# Reading an antibody interface on a STAS/SEC14 protein

The target is a STAS/SEC14 domain-containing protein from Pontibacter, possibly just one domain of it. Its site combines helical surface with a stretch of strand, mixing hydrophobic and charged side chains. However plausible they look, all structures and binding effects here are predicted, not measured.

Target sequence: MHLASQHNFQLQTVYEDEYLKVEIDEKQSFIYVEWYKHPSSDKFRQLFQKLAAITIDNKIEYWLSDARAIHYLEFSDQNWLLQTVAPLLKKSTLKKFARVTTKEGLALMDATRIYSGIEQQRDFEVKTKFELFISKEAALDWLYDGDYH

Starting antibody Fv: VH: DVQLQESGPSLVKPSQTLSLTCSVTGDSVDSNFWSWIRKFPGNRLEYMGYVFDERIKYYNPSLKSRISITRDTSKNQYYLDLNSVTTEDTATYYCANLGLQYWGQGTLVTVSA VL: DIVLTQSPATLSVTPGNSVSLSCRASQSVSVMLHWYQQKSHESPRLLIKYVSRRLSGIPSRFRGRGRGTRFRLSINSVETEDFGMYFCQQGYQLPLTFGGGTKLEIK

Backbone model:
């Protein structure tokens, strides 16, 4: 099923390599990231910095990450995200971040630690809502339910 | 709409520090990545670096020991300091966002004795 | 650093004719290749980002294509306002780098 046909997206590929594809729809303030395979820590950090820069520069409000190919993130990478991503999200327009993972990925709890850590930072004004899903359809429904508390 | 404007001296002597200011309107300096770029005589463009905050910065390795990019959120400005300049630093200097979509008008800085 | 090589250095054209400008990268930059126009005494103007995405207000006669290491900017039916310098720029890795430029001038 093609993502664009589901929600009338007009997606433009803005980056692709052997690890992921990144597409955006500027009019809907939407970024879609499809992970193909798990990168090394160094490559993961480079890619996530690139994703953050794209998100900020394009004033993205909704992020869908299909991360079913991503395994458990090492603690050092989890800590790097908390230390690096939280300041960026504090200053961003990002309203909702949805990660699609596997049932096994839910059990590993790495994303939950990162999300809880970001939300608990008293570094003020991180208003982004984070949720985990096992299907893209459920994630898209949540992103576009209109609930922006 | 985002607008950027460079200001600073047009003439700097060798061995001194080149200091430029970028004033940002239409966006907060605190909410984006902000860059400096320069264009040498002969149309060669060089990316110099960016600042996001006090911790998240990048400097082109060709300039690393000489360059500093800082910001002042209360004035909505960010700054370039380039130490120990030579005549080879004569260029038009631009401020821009990281995506290089919004540019200042550029300011020519001549380094000469 | 990723080197971007633009050719030709100068392209002379009569208005109404079409041209194609080349940009070659020393290594793959995926689709993170952007095109700028710079007229005399002006700052660079972003025309096309991510190879083919025209910014708002850019005429449809400007078209980009390519992927990886080879990219082209086409201008169909060149108009007098199109003369100036054209640069490609890669956003794939730091430092961001620019091509040496192509000067588009009236024949």
């Amino acid at each position: 099923m093609h993502l664009a046909s589901q929600h009338n997206f007009q997606l433009q590929t803005v980056y692709e390599d052997e690890y992921l594809k990144v597409e955006i729809d500027e009019k809907q303030s939407f970024i879609y990231v499809e992970w193909y395979k798990h990168p090394s820590s160094d490559k993961f950090r480079q890619l996530f910095q690139k994703l953050a820069a794209i998100t900020i520069d394009n004033k993205i409000e909704y992020w869908l990450s299909d991360a079913r190919a991503i395994h458990y993130l090492e603690f050092s990478d989890q800590n790097w995200l908390l230390q690096t991503v939280a300041p960026l999200l504090k200053k961003s327009t990002l309203k909702k971040f949805a990660r699609v993972t596997t049932k096994e990925g839910l059990a590993l709890m790495d994303a939950t630690r990162i999300y809880s850590g970001i939300e608990q930072q008293r570094d003020f004004e991180v208003k982004t809502k984070f949720e985990l899903f096992i299907s893209k359809e459920a994630a898209l429904d949540w992103l576009y339910d209109g609930d922006y508390h | 709409d985002v607008q950027l404007q460079e200001s600073g001296p047009s003439l700097v002597k060798p061995s001194q520090t080149l200091s430029l200011t970028c004033s940002v309107t239409g966006d907060s300096v605190d909410s984006n990545f902000w860059s400096w770029i320069r264009k040498f005589p002969g149309n060669r463009l060089e990316y110099m670096g960016y600042v996001f905050d006090e911790r998240i910065k990048y400097y082109n390795p060709s300039l690393k020991s000489r360059i500093s990019i800082t910001r002042d959120t209360s004035k909505n400005q960010y700054y370039l300091d380039l130490n120990s300049v030579t005549t080879e630093d004569t260029a038009t200097y631009y401020c821009a966002n990281l995506g290089l979509q919004y540019w200042g008008q550029g300011t020519l800085v001549t380094v000469s004795a | 650093d990723i080197v971007l090589t633009q050719s030709p250095a100068t392209l002379s054209v009569t208005p109404g004719n079409s041209v194609s400008l080349s940009c070659r990268a020393s290594q793959s930059v995926s689709v993170m290749l952007h095109w700028y126009q710079q007229k005399s005494h002006e700052s660079p103007r972003l025309l096309i980002k991510y190879v083919s995405r025209r910014l708002s207000g850019i005429p449809s006669r400007f078209r980009g294509r390519g992927r990886g290491t080879r990219f082209r900017l086409s201008i169909n039916s060149v108009e007098t306002e199109d003369f100036g310098m054209y640069f490609c720029q890669q956003g794939y890795q730091l430092p961001l780098t620019f091509g040496g430029g192509t000067k588009l001038e009236i024949k």

Numbering runs sequentially along each chain. Each mutant is built on, and compared with, the best design so far: the incumbent.

## Heavy-chain N32G

Heavy-chain N32, in CDR-H1, only brushes target I56, D57 and K59. What happens without its side chain?

Result: The swap is computed to be favorable and enters the incumbent. Glycine still grazes target I56. Light-chain Y50 gains a backbone hydrogen bond to target Q12, while heavy-chain R55 loses its bond to target Q83 and light-chain M32 leaves target K50. Perhaps glycine lets the loop settle more comfortably.

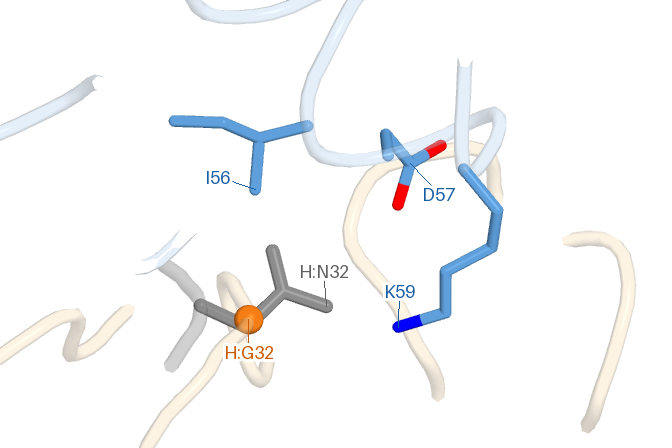
Heavy-chain N32G beside target I56, D57 and K59, with the old side chain gray, the new orange and target residues blue. Only one of the repeated predictions is pictured each time, with dashes for its possible hydrogen bonds; the discussion ignores those that don't recur across predictions.

## Heavy-chain F33V

Heavy-chain F33, in CDR-H1, rests against target A53 and I56. Will a smaller hydrophobic residue do?

Result: This is computed to be strongly unfavorable, with no reliable pose. Losing the ring probably leaves this helical patch underfilled.

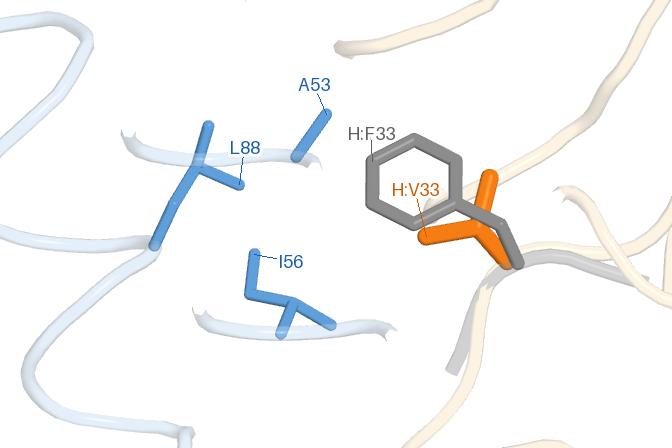
Heavy-chain F33V with target A53, I56 and L88.

## Heavy-chain F52L, D53N, E54D and R55G

In CDR-H2, heavy-chain F52 lies against target I56, L88 and K91, and D53 grazes that lysine. Heavy-chain E54 and R55 make no lasting contact. How does remodelling this loop fare?

Result: The mutant is computed to be unfavorable. Heavy-chain L52 and N53 pack only against target K91, and heavy-chain I56 loses target L88, though light-chain R53 gains packing on target E26. Reduced hydrophobic cover is a likely cost.

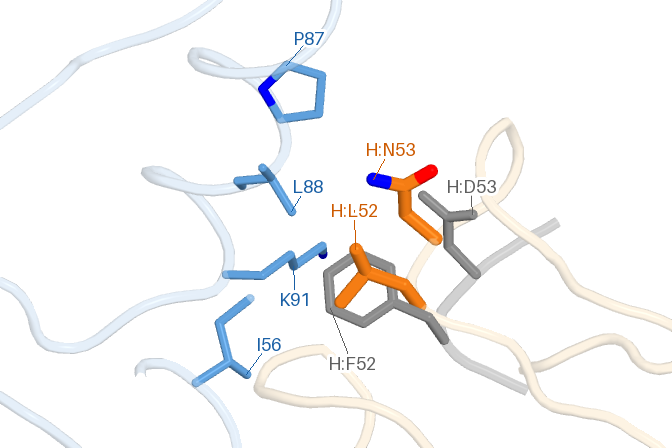
Heavy-chain F52L and D53N with target I56, P87, L88 and K91.

## Light-chain Y92W

Light-chain Y92, in CDR-L3, packs against target Y15 and makes a backbone hydrogen bond with target K50. What does a larger ring do?

Result: Tryptophan is computed to be strongly unfavorable, leaving the placement uncertain. The site may suit tyrosine's particular shape and polarity.

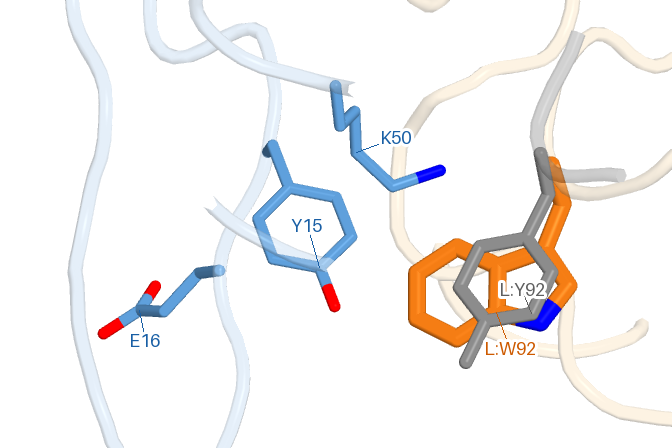
Light-chain Y92W with target Y15, E16 and K50.

## Heavy-chain F33Q and L98T, light-chain S52Y

Heavy-chain F33 covers target A53 and I56, while heavy-chain L98, in CDR-H3, skims target A53 and D57. Light-chain S52 grazes target Q12. Can the helix take more polar partners, and the strand a ring?

Result: The trio is computed to be strongly unfavorable, and no clear pose emerges. Thinner hydrophobic cover on the helix may be responsible, though no swap is isolated.

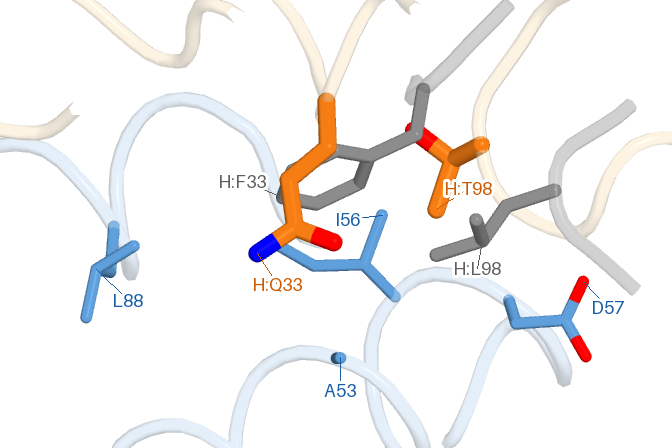
Heavy-chain F33Q and L98T with target A53, I56, D57 and L88.

## Heavy-chain S31D and D53N, light-chain K49R and R53N

Heavy-chain S31 brushes target I56, K59 and K91, and heavy-chain D53 also grazes K91. Light-chain framework K49 forms a salt bridge with target E26, and light-chain R53 leans on target Q12. What comes of rearranging these charges?

Result: The changes are computed to be strongly unfavorable. Without a dependable pose, the cause is unclear; even charge-preserving K49R could alter a salt bridge's geometry.

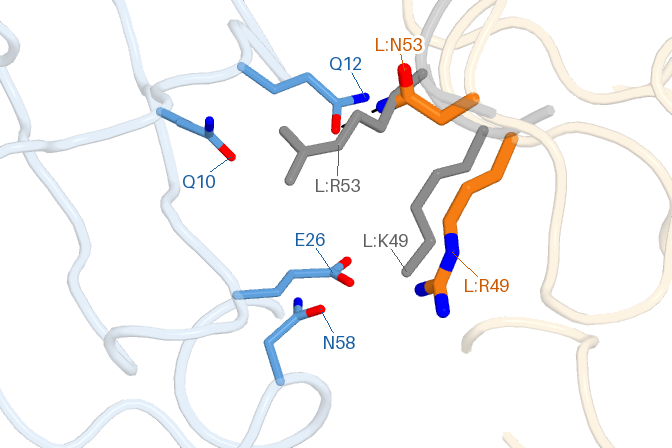
Light-chain K49R and R53N with target Q10, Q12, E26 and N58.

## Heavy-chain G32P, F33L, F52G and N97D

Heavy-chain G32, F33 and F52 all meet target I56, with the two rings also reaching target A53, L88 and K91. Heavy-chain N97 hydrogen-bonds to target D57. How do these four swaps play out?

Result: Together they are computed to be strongly unfavorable, with no settled pose. Two rings disappear, proline constrains the loop, and the new aspartate may repel target D57.

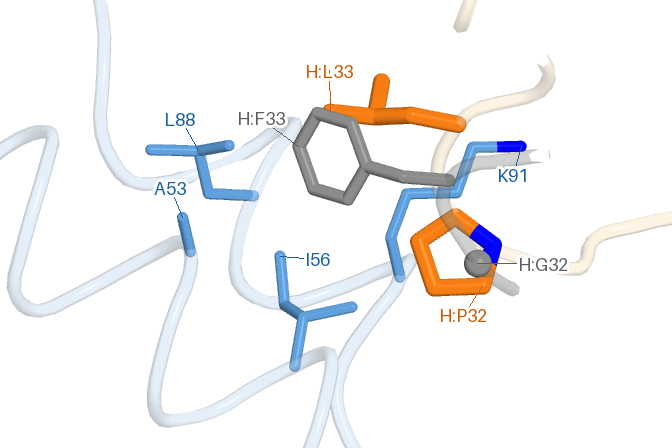
Heavy-chain F33L and G32P with target A53, I56, L88 and K91.

## Heavy-chain E54D, light-chain S52R, Q93E and L94M

Of these positions, only light-chain S52 meets the target consistently, grazing Q12. Do such peripheral residues matter?

Result: This set is computed to be strongly unfavorable and cannot be placed reliably. The old contacts do not explain why.

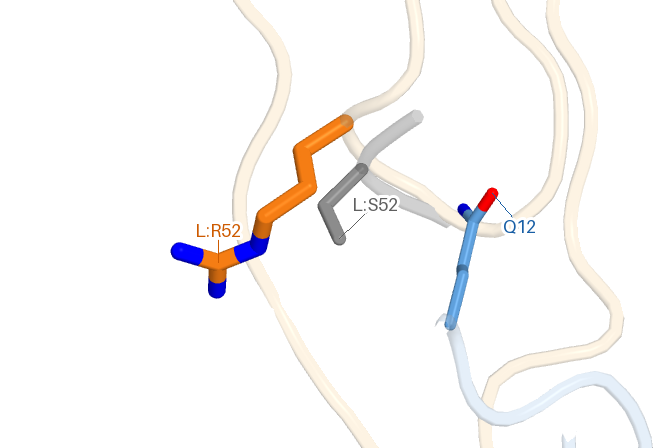
Light-chain S52R with target Q12.

## Light-chain V31F, M32V, K49Q and Y50H

Light-chain V31, M32 and Y50 cover the target strand from Q12 to Y15, and light-chain K49 pairs with target E26. What if all four change?

Result: The mutant is computed to be strongly unfavorable, its pose unresolved. Glutamine cannot form the salt bridge, and the reshaped surface may fit the strand poorly.

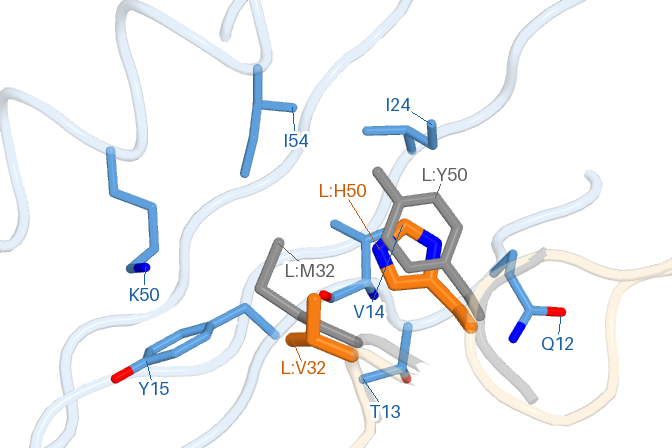
Light-chain Y50H and M32V, overlaid on the incumbent's pose, with target Q12 to Y15, K50 and I54.

## Heavy-chain S31E, light-chain S30L and Y50L

Heavy-chain S31 skims target I56, K59 and K91. Light-chain S30 hydrogen-bonds to the backbone of target E16, and light-chain Y50 lies on target Q12 and V14. How will a glutamate and two leucines fare?

Result: They are computed to be strongly unfavorable, with no trustworthy pose. Leucine offers neither serine's hydroxyl nor tyrosine's flat polar ring, and either loss might matter.

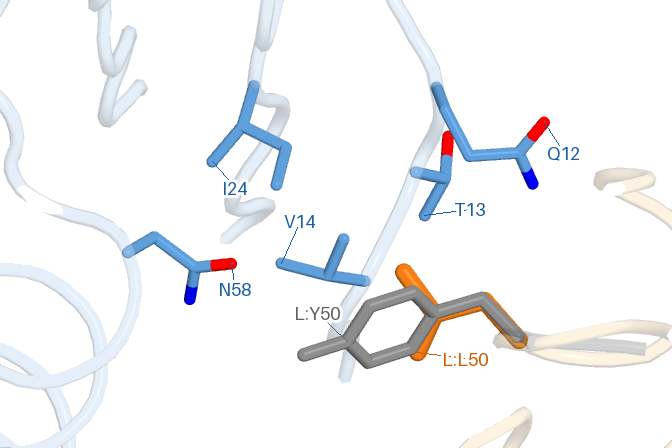
Light-chain Y50L, overlaid on the incumbent's pose, with target Q12, T13, V14, I24 and N58.

## Heavy-chain G32I and F33V, light-chain V31L and Y50R

The heavy-chain pair meets target I56, with F33 also on A53. The light-chain pair covers target Q12 to V14. Can bulk be redistributed on both surfaces?

Result: The combination is computed to be strongly unfavorable, and its placement is doubtful. F33V, already costly alone, could be enough to account for this.

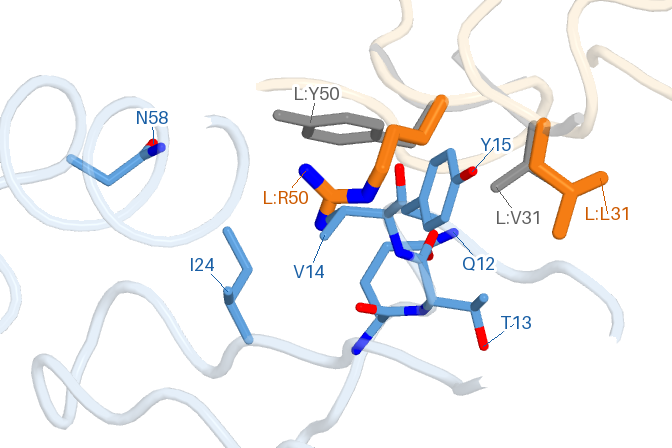
Light-chain Y50R and V31L, overlaid on the incumbent's pose, with target Q12 to Y15, I24 and N58.

## Heavy-chain G32A and G99E, light-chain Y50F and Y92F

Heavy-chain G32 grazes target I56, and heavy-chain G99 makes a backbone hydrogen bond to target D57. The light-chain tyrosines flank the strand at target V14 and Y15. What follows from adding two side chains and removing two hydroxyls?

Result: This is computed to be strongly unfavorable, with no clear pose. Glutamate beside target D57 is a suspect, but the hydroxyls or the freedom of glycine may also count.

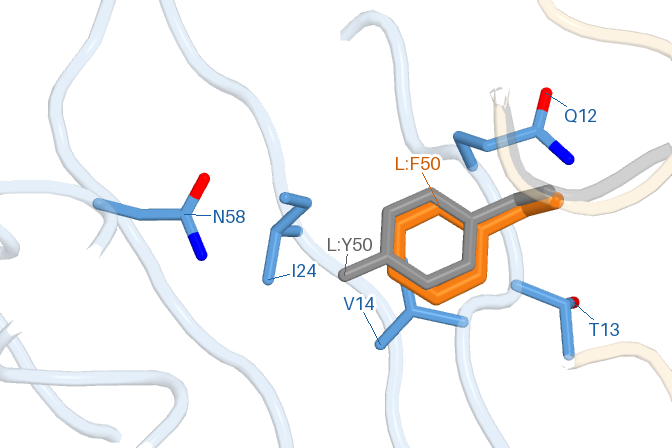
Light-chain Y50F, overlaid on the incumbent's pose, with target Q12, T13, V14, I24 and N58.

## Heavy-chain F33V, I56F and L98Y

Heavy-chain F33 sits on target A53 and I56, heavy-chain I56 touches target L88, and heavy-chain L98 skims target A53 and D57. What happens when one ring goes and two arrive?

Result: The trio is computed to be favorable and becomes the incumbent. Heavy-chain V33 keeps both contacts, F56 spans target Q49, A52, A53 and L88, and Y98 packs on target A53 and D57, adding a backbone hydrogen bond to the latter.

Heavy-chain R55 regains target Q83 and light-chain M32 reaches target V14, while light-chain Y50 and R67 lose their respective bonds to target Q12 and E16. The new rings plausibly supply the cover that valine alone lacks, so a swap's value can depend on its neighbors.

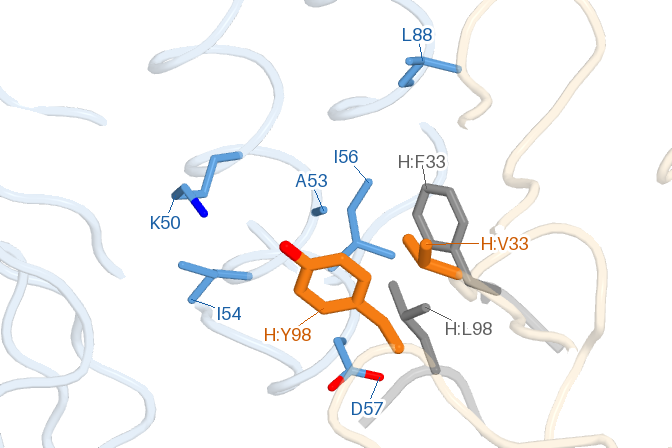
Heavy-chain F33V and L98Y with target K50, A53, I54, I56, D57 and L88.

## Heavy-chain Q101K, light-chain S30G, L55E and L94M

Light-chain S30 now only grazes target E16, and the other three have no stable target contact. What can changes here do?

Result: All four are carried forward, since the mutant is computed to be favorable. None of the new residues holds a target contact. Heavy-chain K57 gains a backbone hydrogen bond to target Q49, while heavy-chain F52 leaves target K91. The benefit may be indirect, through loop positioning.

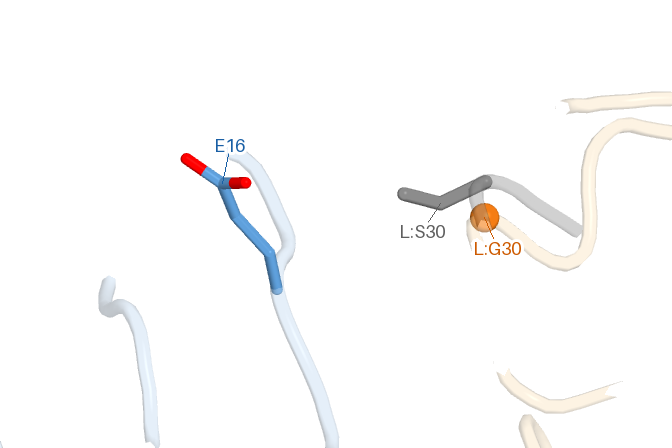
Light-chain S30G with target E16.

## Heavy-chain D30Y and Y98K, light-chain M32K and R53T

Heavy-chain D30 forms a salt bridge with target K91, and heavy-chain Y98 covers target A53, I54 and D57. Light-chain M32 rests on target V14 and Y15, and light-chain R53 on target Q12. How does this trade of charges and packing fare?

Result: It is computed to be strongly unfavorable, without a convincing pose. The salt bridge is removed, and two lysines probably face hydrophobic surface.

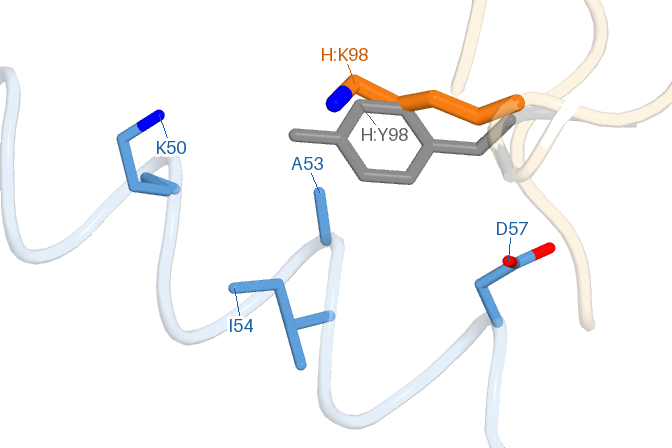
Heavy-chain Y98K, overlaid on the incumbent's pose, with target K50, A53, I54 and D57.

## Light-chain R53S

Light-chain R53, in CDR-L2, leans on target Q12. Does its long, charged side chain matter?

Result: The swap is computed to be roughly neutral, so the incumbent stays. Serine only grazes target Q12, and heavy-chain Y98 loses target I54. The arginine seems to contribute little here.

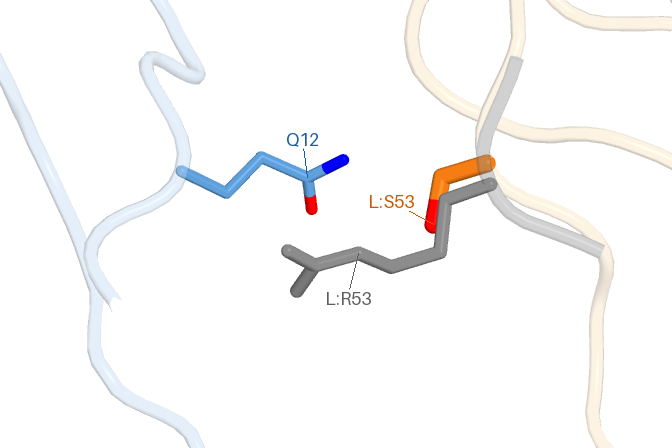
Light-chain R53S with target Q12.

## The design and its target

The best design carries heavy-chain N32G, F33V, I56F, L98Y and Q101K, plus light-chain S30G, L55E and L94M. It is computed to be far more favorable than the start, with moderate confidence in its interface.

Final antibody Fv: VH: DVQLQESGPSLVKPSQTLSLTCSVTGDSVDSGVWSWIRKFPGNRLEYMGYVFDERFKYYNPSLKSRISITRDTSKNQYYLDLNSVTTEDTATYYCANYGLKYWGQGTLVTVSA VL: DIVLTQSPATLSVTPGNSVSLSCRASQSVGVMLHWYQQKSHESPRLLIKYVSRRESGIPSRFRGRGRGTRFRLSINSVETEDFGMYFCQQGYQMPLTFGGGTKLEIK

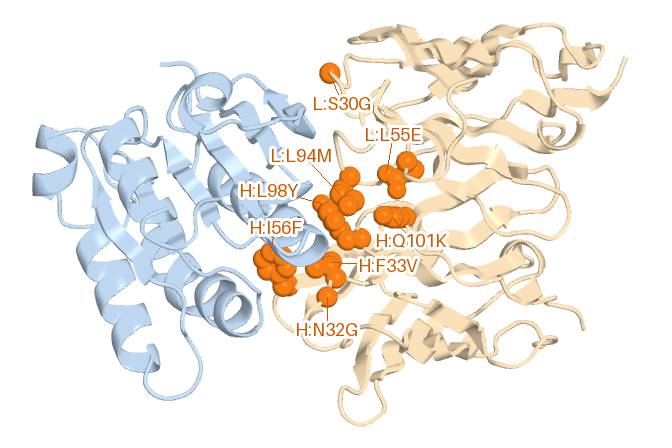
The whole complex, with the target pale blue, the binder pale orange and side chains that differ from the start as orange spheres.

The predictions favor broad hydrophobic cover over target A53, I56 and L88, supplied by aromatics at heavy-chain 52, 56 and 98. Valine at heavy-chain 33 is tolerated alongside the two added rings, and glycine is preferred to asparagine at heavy-chain 32. On the strand, the favored design keeps light-chain V31, M32, Y50 and Y92 against target Q12 to Y15.

Around this packing, it pairs heavy-chain D27 and D30 with target K59 and K91, and light-chain K49 with target E26. Heavy-chain N97 and G99 hydrogen-bond to target D57.

The predictions argue against tryptophan at light-chain 92 and against shrinking heavy-chain 33 without added cover nearby. More tentatively, since these swaps come only in groups, they discourage acids beside target D57, lysines on the hydrophobic patches and replacing light-chain Y50.